Q: The target is the bacterial tRNA(fMet)-specific endonuclease VapC: MKLLIDANVLLDVLQNREPHVQSSSVVWKLCETEKAKGYVSALTFANLVYIMRKELEPKKIKETLDALSLIFEFSDFNVSDLTHAAELEWDDFEDALQSVTAERVHADYIITRNVRDFTKSKVVAFTPSELIARI

The starting binder is a nanobody, numbered sequentially along its chain: QLQLVESGGGLVQPGGSLRLSCAASGFTFNDYTMAWVRQPHGKGLEYIATIHTEKSKTYYSDSVKGRFTISRDNAKNTLYLQMNSLKPEDTAMYYCARLDLTDNFLSAYKGQGTQVTVSS

Co-folded model of the target and the binder:
Amino acid sequence: MKLLIDANVLLDVLQNREPHVQSSSVVWKLCETEKAKGYVSALTFANLVYIMRKELEPKKIKETLDALSLIFEFSDFNVSDLTHAAELEWDDFEDALQSVTAERVHADYIITRNVRDFTKSKVVAFTPSELIARI
Amino acid sequence: QLQLVESGGGLVQPGGSLRLSCAASGFTFNDYTMAWVRQPHGKGLEYIATIHTEKSKTYYSDSVKGRFTISRDNAKNTLYLQMNSLKPEDTAMYYCARLDLTDNFLSAYKGQGTQVTVSS
């Protein structure tokens, strides 16, 4: 089972965001134990660094990213991905890019708290709780 | 009830070798990313080696890469650190750590540590 993990699911765990942290942690643990293959886009990686640098020193940021890279596979994006996402003409370009990335890595699902933002996605989106209920 | 118990530290000459062990209990060892962290006297913590639940996925700091090898035995709930080509700057308290990425991004539960001293 291959999952594209959206930033909000990762931040639920990293920042202990109630009430979401419990269900997002289950998805996290599925990826950490390799019961699922978790993909994180380069866009999400950049967003995590942006958030972390507001709270953490550079050494701590690097240590966190090194740990994340053992658990998740970071997926590149290229100009073709950006062009394809723009051609979708979604209101939120970043969500379109996540959808295009999910297609390219052959993800079975996108895991996000904002499933309504992905109603046009070819790859189905679930919340962490919705995924847990199906498995 | 969570316990991490380090052993195998001691005094060794430069260029020598040591093997550290860590016995884990009170949690599902197989489900966690584990690390060795060291603290030289009067200095901060340094993550030196990390191992994923899948034993072949590892990370090493530049300071130990090529000299130290992290490994785990999931059947025995034991973490290992093989330290070769030891240098005086490797002198530190060595901690076994269970990585915890919930709250404050990266934190770790550490044991009491084992002292490694490298000197003539």
């Amino acid at each position: 089972m291959k999952l594209l993990i959206d930033a909000n699911v990762l931040l639920d765990v990293l920042q202990n965001r109630e009430p979401h942290v419990q269900s997002s942690s289950v998805v996290w643990k599925l990826c950490e134990t390799e019961k699922a293959k978790g993909y994180v886009s380069a866009l999400t990686f950049a967003n995590l660094v942006y958030i972390m640098r507001k709270e953490l020193e550079p050494k701590k940021i690097k240590e966190t990213l090194d740990a994340l890279s053992l658990i998740f596979e970071f997926s590149d994006f290229n100009v073709s991905d950006l062009t394809h996402a723009a051609e979708l003409e979604w209101d939120d370009f970043e969500d379109a890019l996540q959808s295009v990335t999910a297609e390219r890595v052959h993800a079975d699902y996108i895991i996000t708290r904002n499933v309504r933002d992905f109603t046009k996605s070819k790859v189905v989106a679930f919340t962490p709780s919705e995924l847990i209920a199906r498995i | 009830q969570l316990q991490l118990v380090e052993s195998g530290g001691g005094l060794v000459q430069p260029g020598g070798s040591l093997r550290l062990s860590c016995a884990a209990s009170g949690f599902t060892f197989n489900d966690y990313t584990m690390a060795w962290v060291r603290q030289p006297h009067g200095k901060g913590l340094e993550y030196i080696a990390t191992i994923h639940t899948e034993k072949s996925k590892t990370y090493y700091s530049d300071s130990v890469k090529g000299r130290f090898t992290i490994s785990r035995d999931n059947a025995k709930n034991t973490l290992y650190l093989q330290m070769n080509s030891l240098k005086p700057e490797d002198t530190a308290m060595y901690y076994c750590a269970r990585l915890d990425l919930t709250d404050n991004f990266l934190s770790a539960y550490k044991g009491q540590g084992t002292q490694v001293t490298v000197s003539s």

A: All structures and effects described here are a structural model's predictions, plausible but not verified by measurement.

Q: Does E54S in the binder do anything to binding at all?

A: Yes, it is predicted to strengthen it greatly, and this becomes the working design. Both Glu54 and Ser54 only graze the target's Glu34, so the gain probably comes from removing a negative charge beside another. It comes despite the binder's Leu106 losing a backbone hydrogen bond to the target's Lys60.

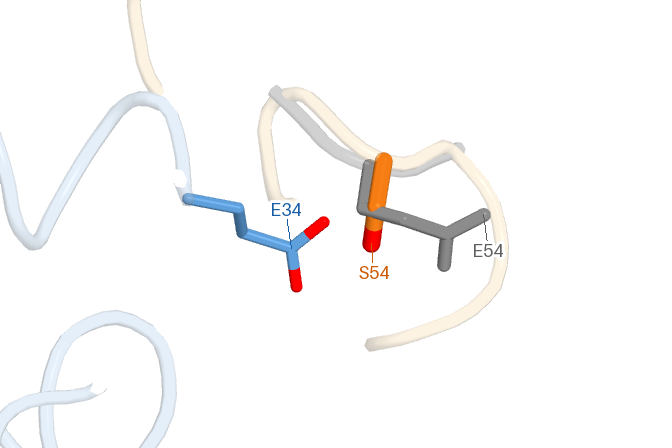
E54S beside the target's Glu34, with the old side chain gray, the new one orange and target residues blue. Here and below, any dashes link polar atoms that lie close in one sampled model; the description keeps to bonds found in a majority of the models.

Q: With D103V, would you call the result a stronger or weaker binder?

A: Weaker, by prediction, so Asp103 stays. Aspartate makes a backbone-to-backbone hydrogen bond with the target's Val13 and rests against Asn16, whereas valine merely brushes Leu14. Those losses may not be the cause, since a branched, hydrophobic side chain could itself suit this loop position poorly.

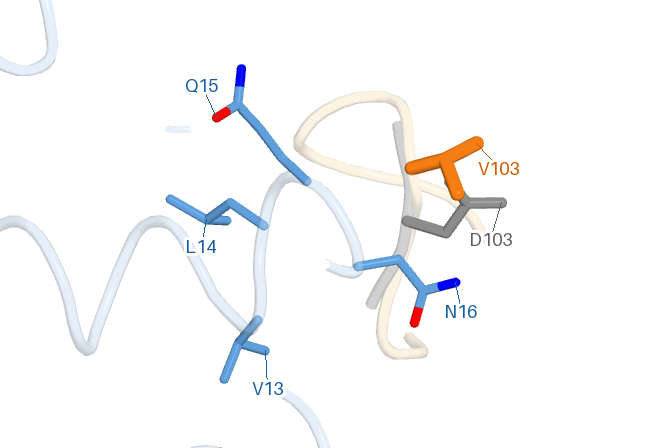
D103V with target residues Val13 through Asn16.

Q: Would L101F be preferred over the working design for engaging the target?

A: Yes, it is predicted to bind better, and it is kept. Phe101 retains leucine's contacts with the target's Leu14, Trp28 and Ala67 and also reaches Leu68 and Ile71. The larger ring seems to fill this hydrophobic pocket more completely.

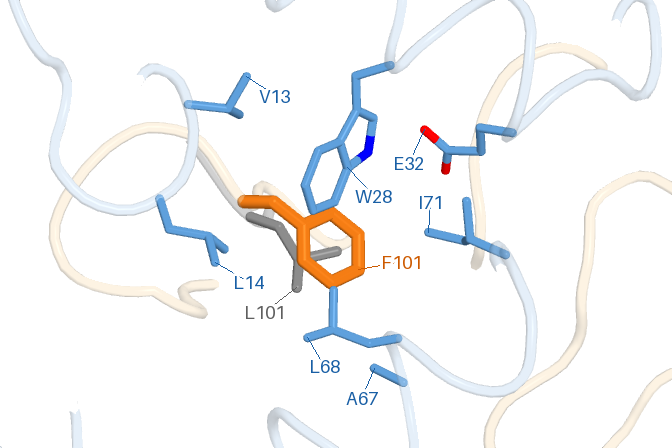
L101F among the target's Leu14, Trp28, Ala67, Leu68 and Ile71.

Q: Would you expect F105N to destabilise the complex?

A: Yes, the modelled complex is less stable, so Phe105 remains. It lies against the target's Leu14, Gln15, Met52, Glu55 and Leu56, and its backbone bonds to that of Leu14. Asparagine holds no lasting contact, probably being too small and polar to cover this patch.

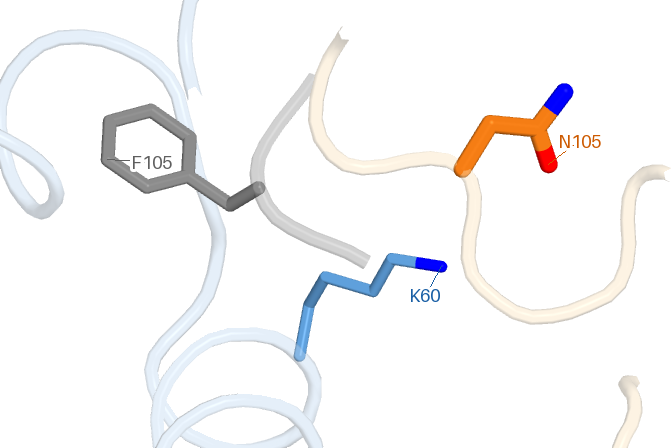
F105N near the target's Lys60, with the old binder overlaid on the new pose.

Q: Does N104S affect binding?

A: Not really, it is predicted to be neutral, and Asn104 stays. Serine keeps the backbone hydrogen bond with the target's Leu14 and drops the one to Lys60, which appears dispensable.

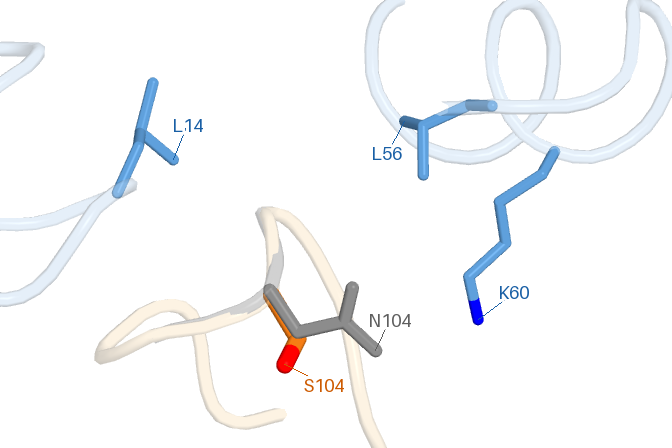
N104S with the target's Leu14, Leu56 and Lys60.

Q: Does T58D make a stronger or weaker binder?

A: Neither; computed binding is comparable, and the replacement is set aside. Threonine and aspartate both just skim the target's Leu70, so the new charge has little to act on.

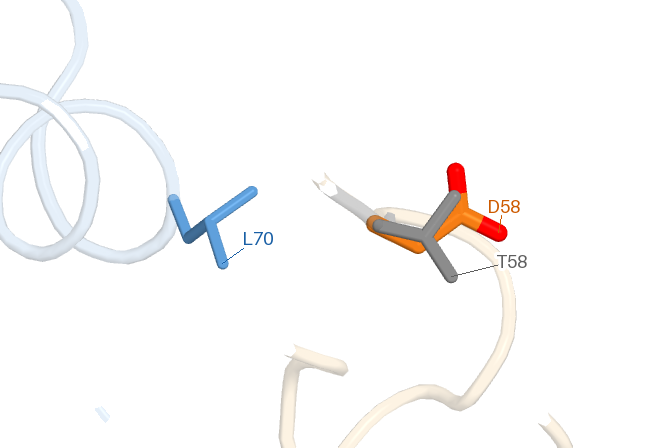
T58D beside the target's Leu70.

Q: Is D103E preferable to the working design?

A: No, neither is predicted to bind better, so Asp103 is retained. In the working design it bonds through its backbone to the target's Val13 and Leu14 and touches Asn16. Glutamate only grazes Leu14, and the contacts do not explain why that loss costs so little.

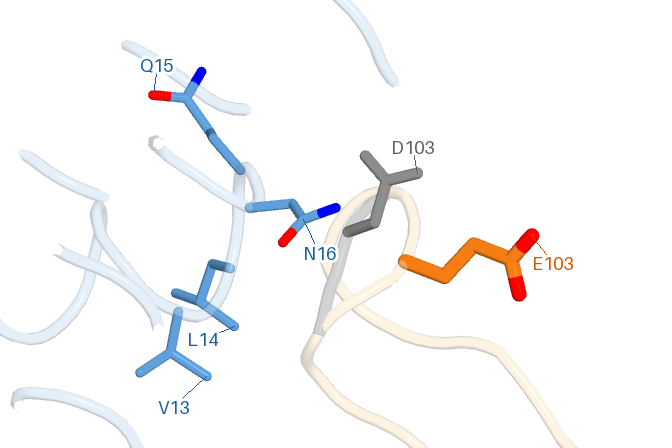
D103E alongside target residues Val13 through Asn16.

Q: Would D103S destabilise the complex?

A: No, predicted stability stays about the same, and the working design is unchanged. Serine also gives up those backbone bonds, lightly touching the target's Val13, Leu14 and Asn16. With two polar replacements tolerated, valine's penalty more likely reflects its shape or hydrophobicity than lost bonds.

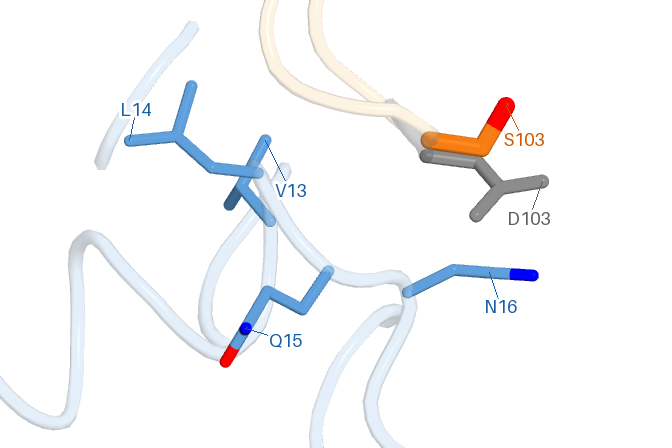
D103S next to target residues Val13 through Asn16.

Q: Does H52N make any difference to binding?

A: Yes, it strengthens predicted binding and is carried forward. His52 hydrogen-bonds to the target's backbone at Glu32 and Leu70 and presses against Glu34, Leu70 and Ile71, while Asn52 keeps only the packing against Leu70.

Nearby, however, the binder's Ser54 gains a hydrogen bond to the target's Glu34, and the binder's Lys57 switches its salt bridge from Glu34 to the target's Glu73. A smaller residue may let these neighbours settle more favorably.

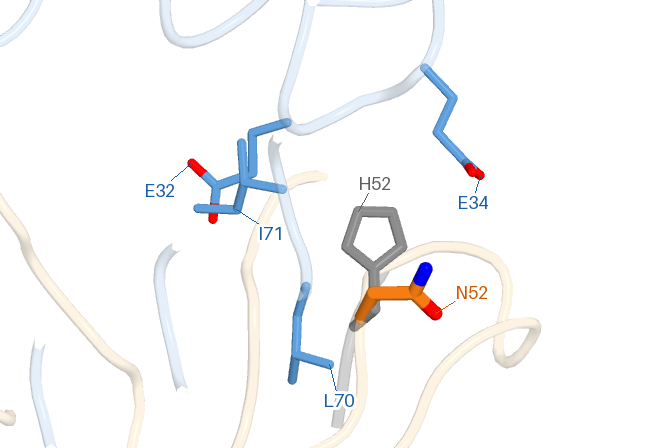
H52N with the target's Glu32, Glu34, Leu70 and Ile71.

Q: Would you call the T102V design stronger or weaker?

A: Neither; expected binding is much as before, and Thr102 stays. The two similarly shaped side chains both lean on the target's Asn16, suggesting that the hydroxyl adds little.

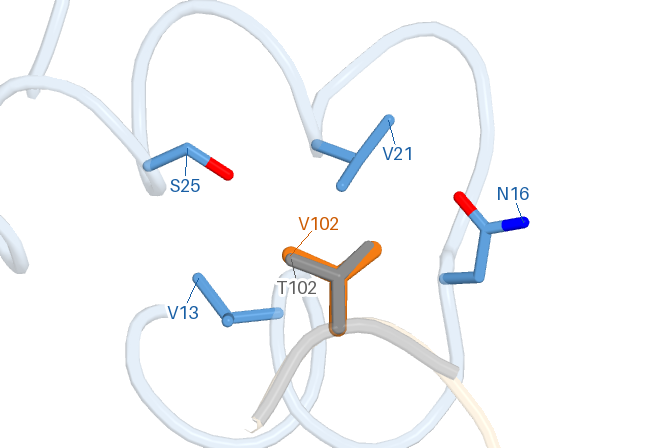
T102V near the target's Val13, Asn16, Val21 and Ser25.

Q: Would N52Y be preferred for engaging the target?

A: No, the working design is predicted to bind better and keeps Asn52. Tyrosine touches more of the target, adding Glu32, Glu34 and Ile71 to Leu70 and hydrogen-bonding to the backbone of Cys31 and Glu32. Yet the binder's Lys57 loses its salt bridge to the target's Glu73, and contacts with the target's Val13 and Asn16 are lost too. As with histidine, a ring here may gain contacts at other residues' expense.

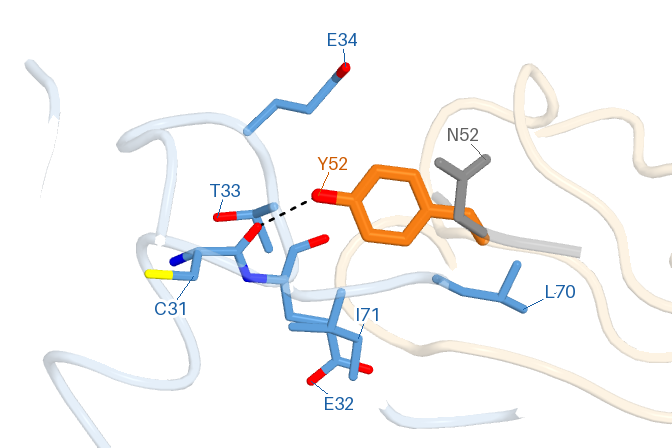
N52Y among the target's Cys31, Glu32, Glu34, Leu70 and Ile71.

Q: Do you expect T58A to destabilise the complex?

A: No, modelled stability is about the same, and Thr58 remains. Alanine, like threonine, hardly reaches the target's Leu70, which fits a position on the rim of the interface.

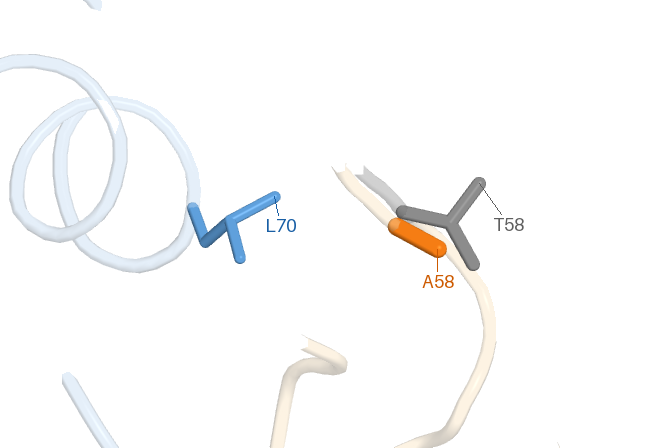
T58A next to the target's Leu70.

Q: Does Y32H do anything to binding?

A: Not really, the prediction is neutral, so Tyr32 stays. Either ring makes only glancing contact with the target's Lys29 and Glu32. The binder's Asn104 loses a hydrogen bond to the target's Lys60 without evident cost.

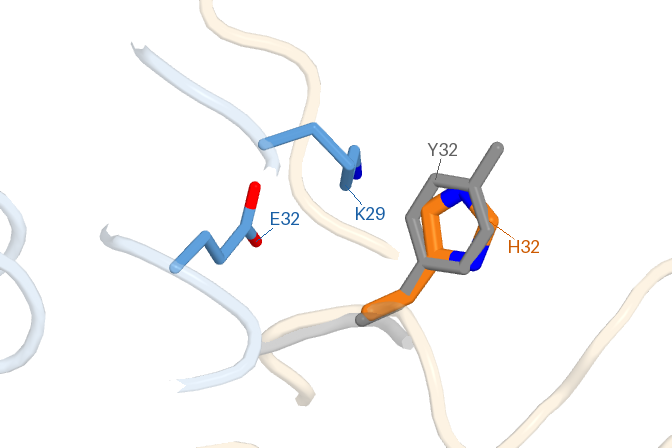
Y32H with the target's Lys29 and Glu32.

Q: If F105Y is made, is the binder stronger or weaker?

A: Neither; predicted affinity is comparable, and Phe105 is retained. Tyrosine preserves the same packing and backbone bond and adds hydrogen bonds to the target's Gln15 and Glu55. The ring appears to be what matters, while the new bonds may only repay the cost of taking a hydroxyl out of water.

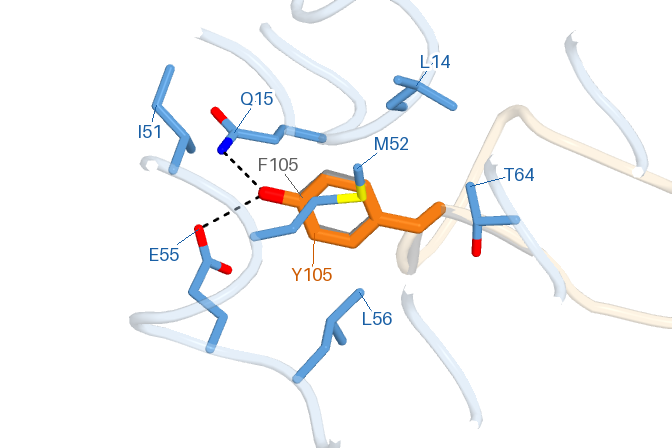
F105Y among the target's Leu14, Gln15, Met52, Glu55 and Leu56.

Q: Would you prefer T102L to the working design?

A: No, neither is expected to bind better, so Thr102 remains. Leucine rests on the target's Asn16 just as threonine does, and its extra bulk finds no new partner.

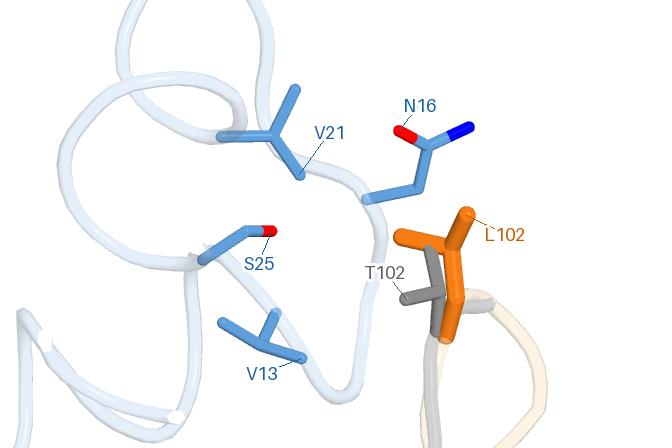
T102L with the target's Val13, Asn16, Val21 and Ser25.

Q: Would F105K destabilise the complex?

A: Yes, that is the prediction, and the replacement is dropped. Lysine lies along the target's Leu56 and Lys60 but loses phenylalanine's contacts with Leu14, Gln15, Met52 and Glu55, including the backbone bond. A flexible, charged chain seems a poor substitute for a flat ring on this largely nonpolar patch.

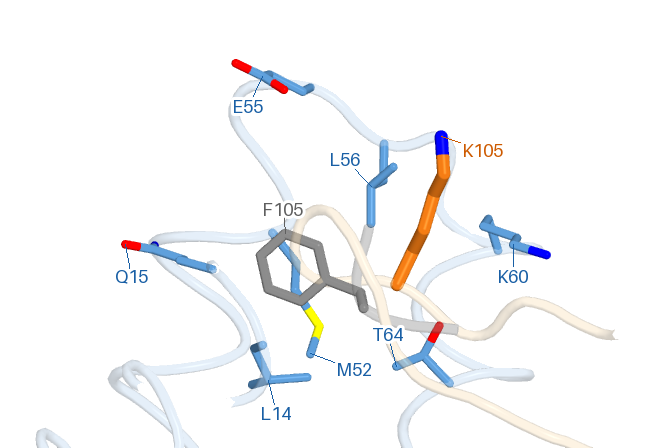
F105K near the target's Leu14, Gln15, Met52, Glu55, Leu56 and Lys60.

Q: Which design ranks highest overall?

A: The one carrying E54S, L101F and H52N, which is predicted to bind far better than the start: QLQLVESGGGLVQPGGSLRLSCAASGFTFNDYTMAWVRQPHGKGLEYIATINTSKSKTYYSDSVKGRFTISRDNAKNTLYLQMNSLKPEDTAMYYCARLDFTDNFLSAYKGQGTQVTVSS

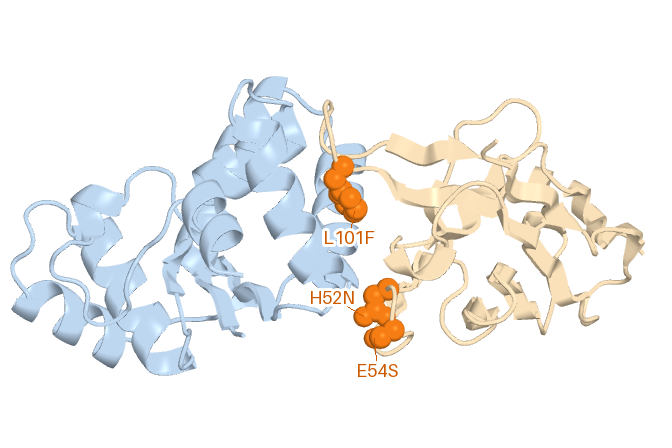
The final complex, with the target pale blue, the binder pale orange and side chains that differ from the start as orange spheres.

Q: What does this target want from a binder?

A: The predictions favor two aromatic anchors. One is phenylalanine at binder position 101, in the pocket lined by the target's Leu14, Trp28, Ala67, Leu68 and Ile71. The other is phenylalanine or tyrosine at 105, against the target's Leu14, Met52 and Leu56.

They also favor small polar residues near the target's acidic Glu32 and Glu34, namely the binder's Asn52 and Ser54, with its Lys57 pairing with the target's Glu73. The binder's Thr33 and Thr53 hydrogen-bond to the target's Glu32, and its Tyr59 to the target's Lys62 and Asp66, though no replacement tests them.

Binder positions 32, 58, 102 and 104 tolerate the replacements tried, and 103 accepts the polar ones. The predictions argue against a negative charge at 54, a bulky ring at 52, valine at 103 and losing the ring at 105.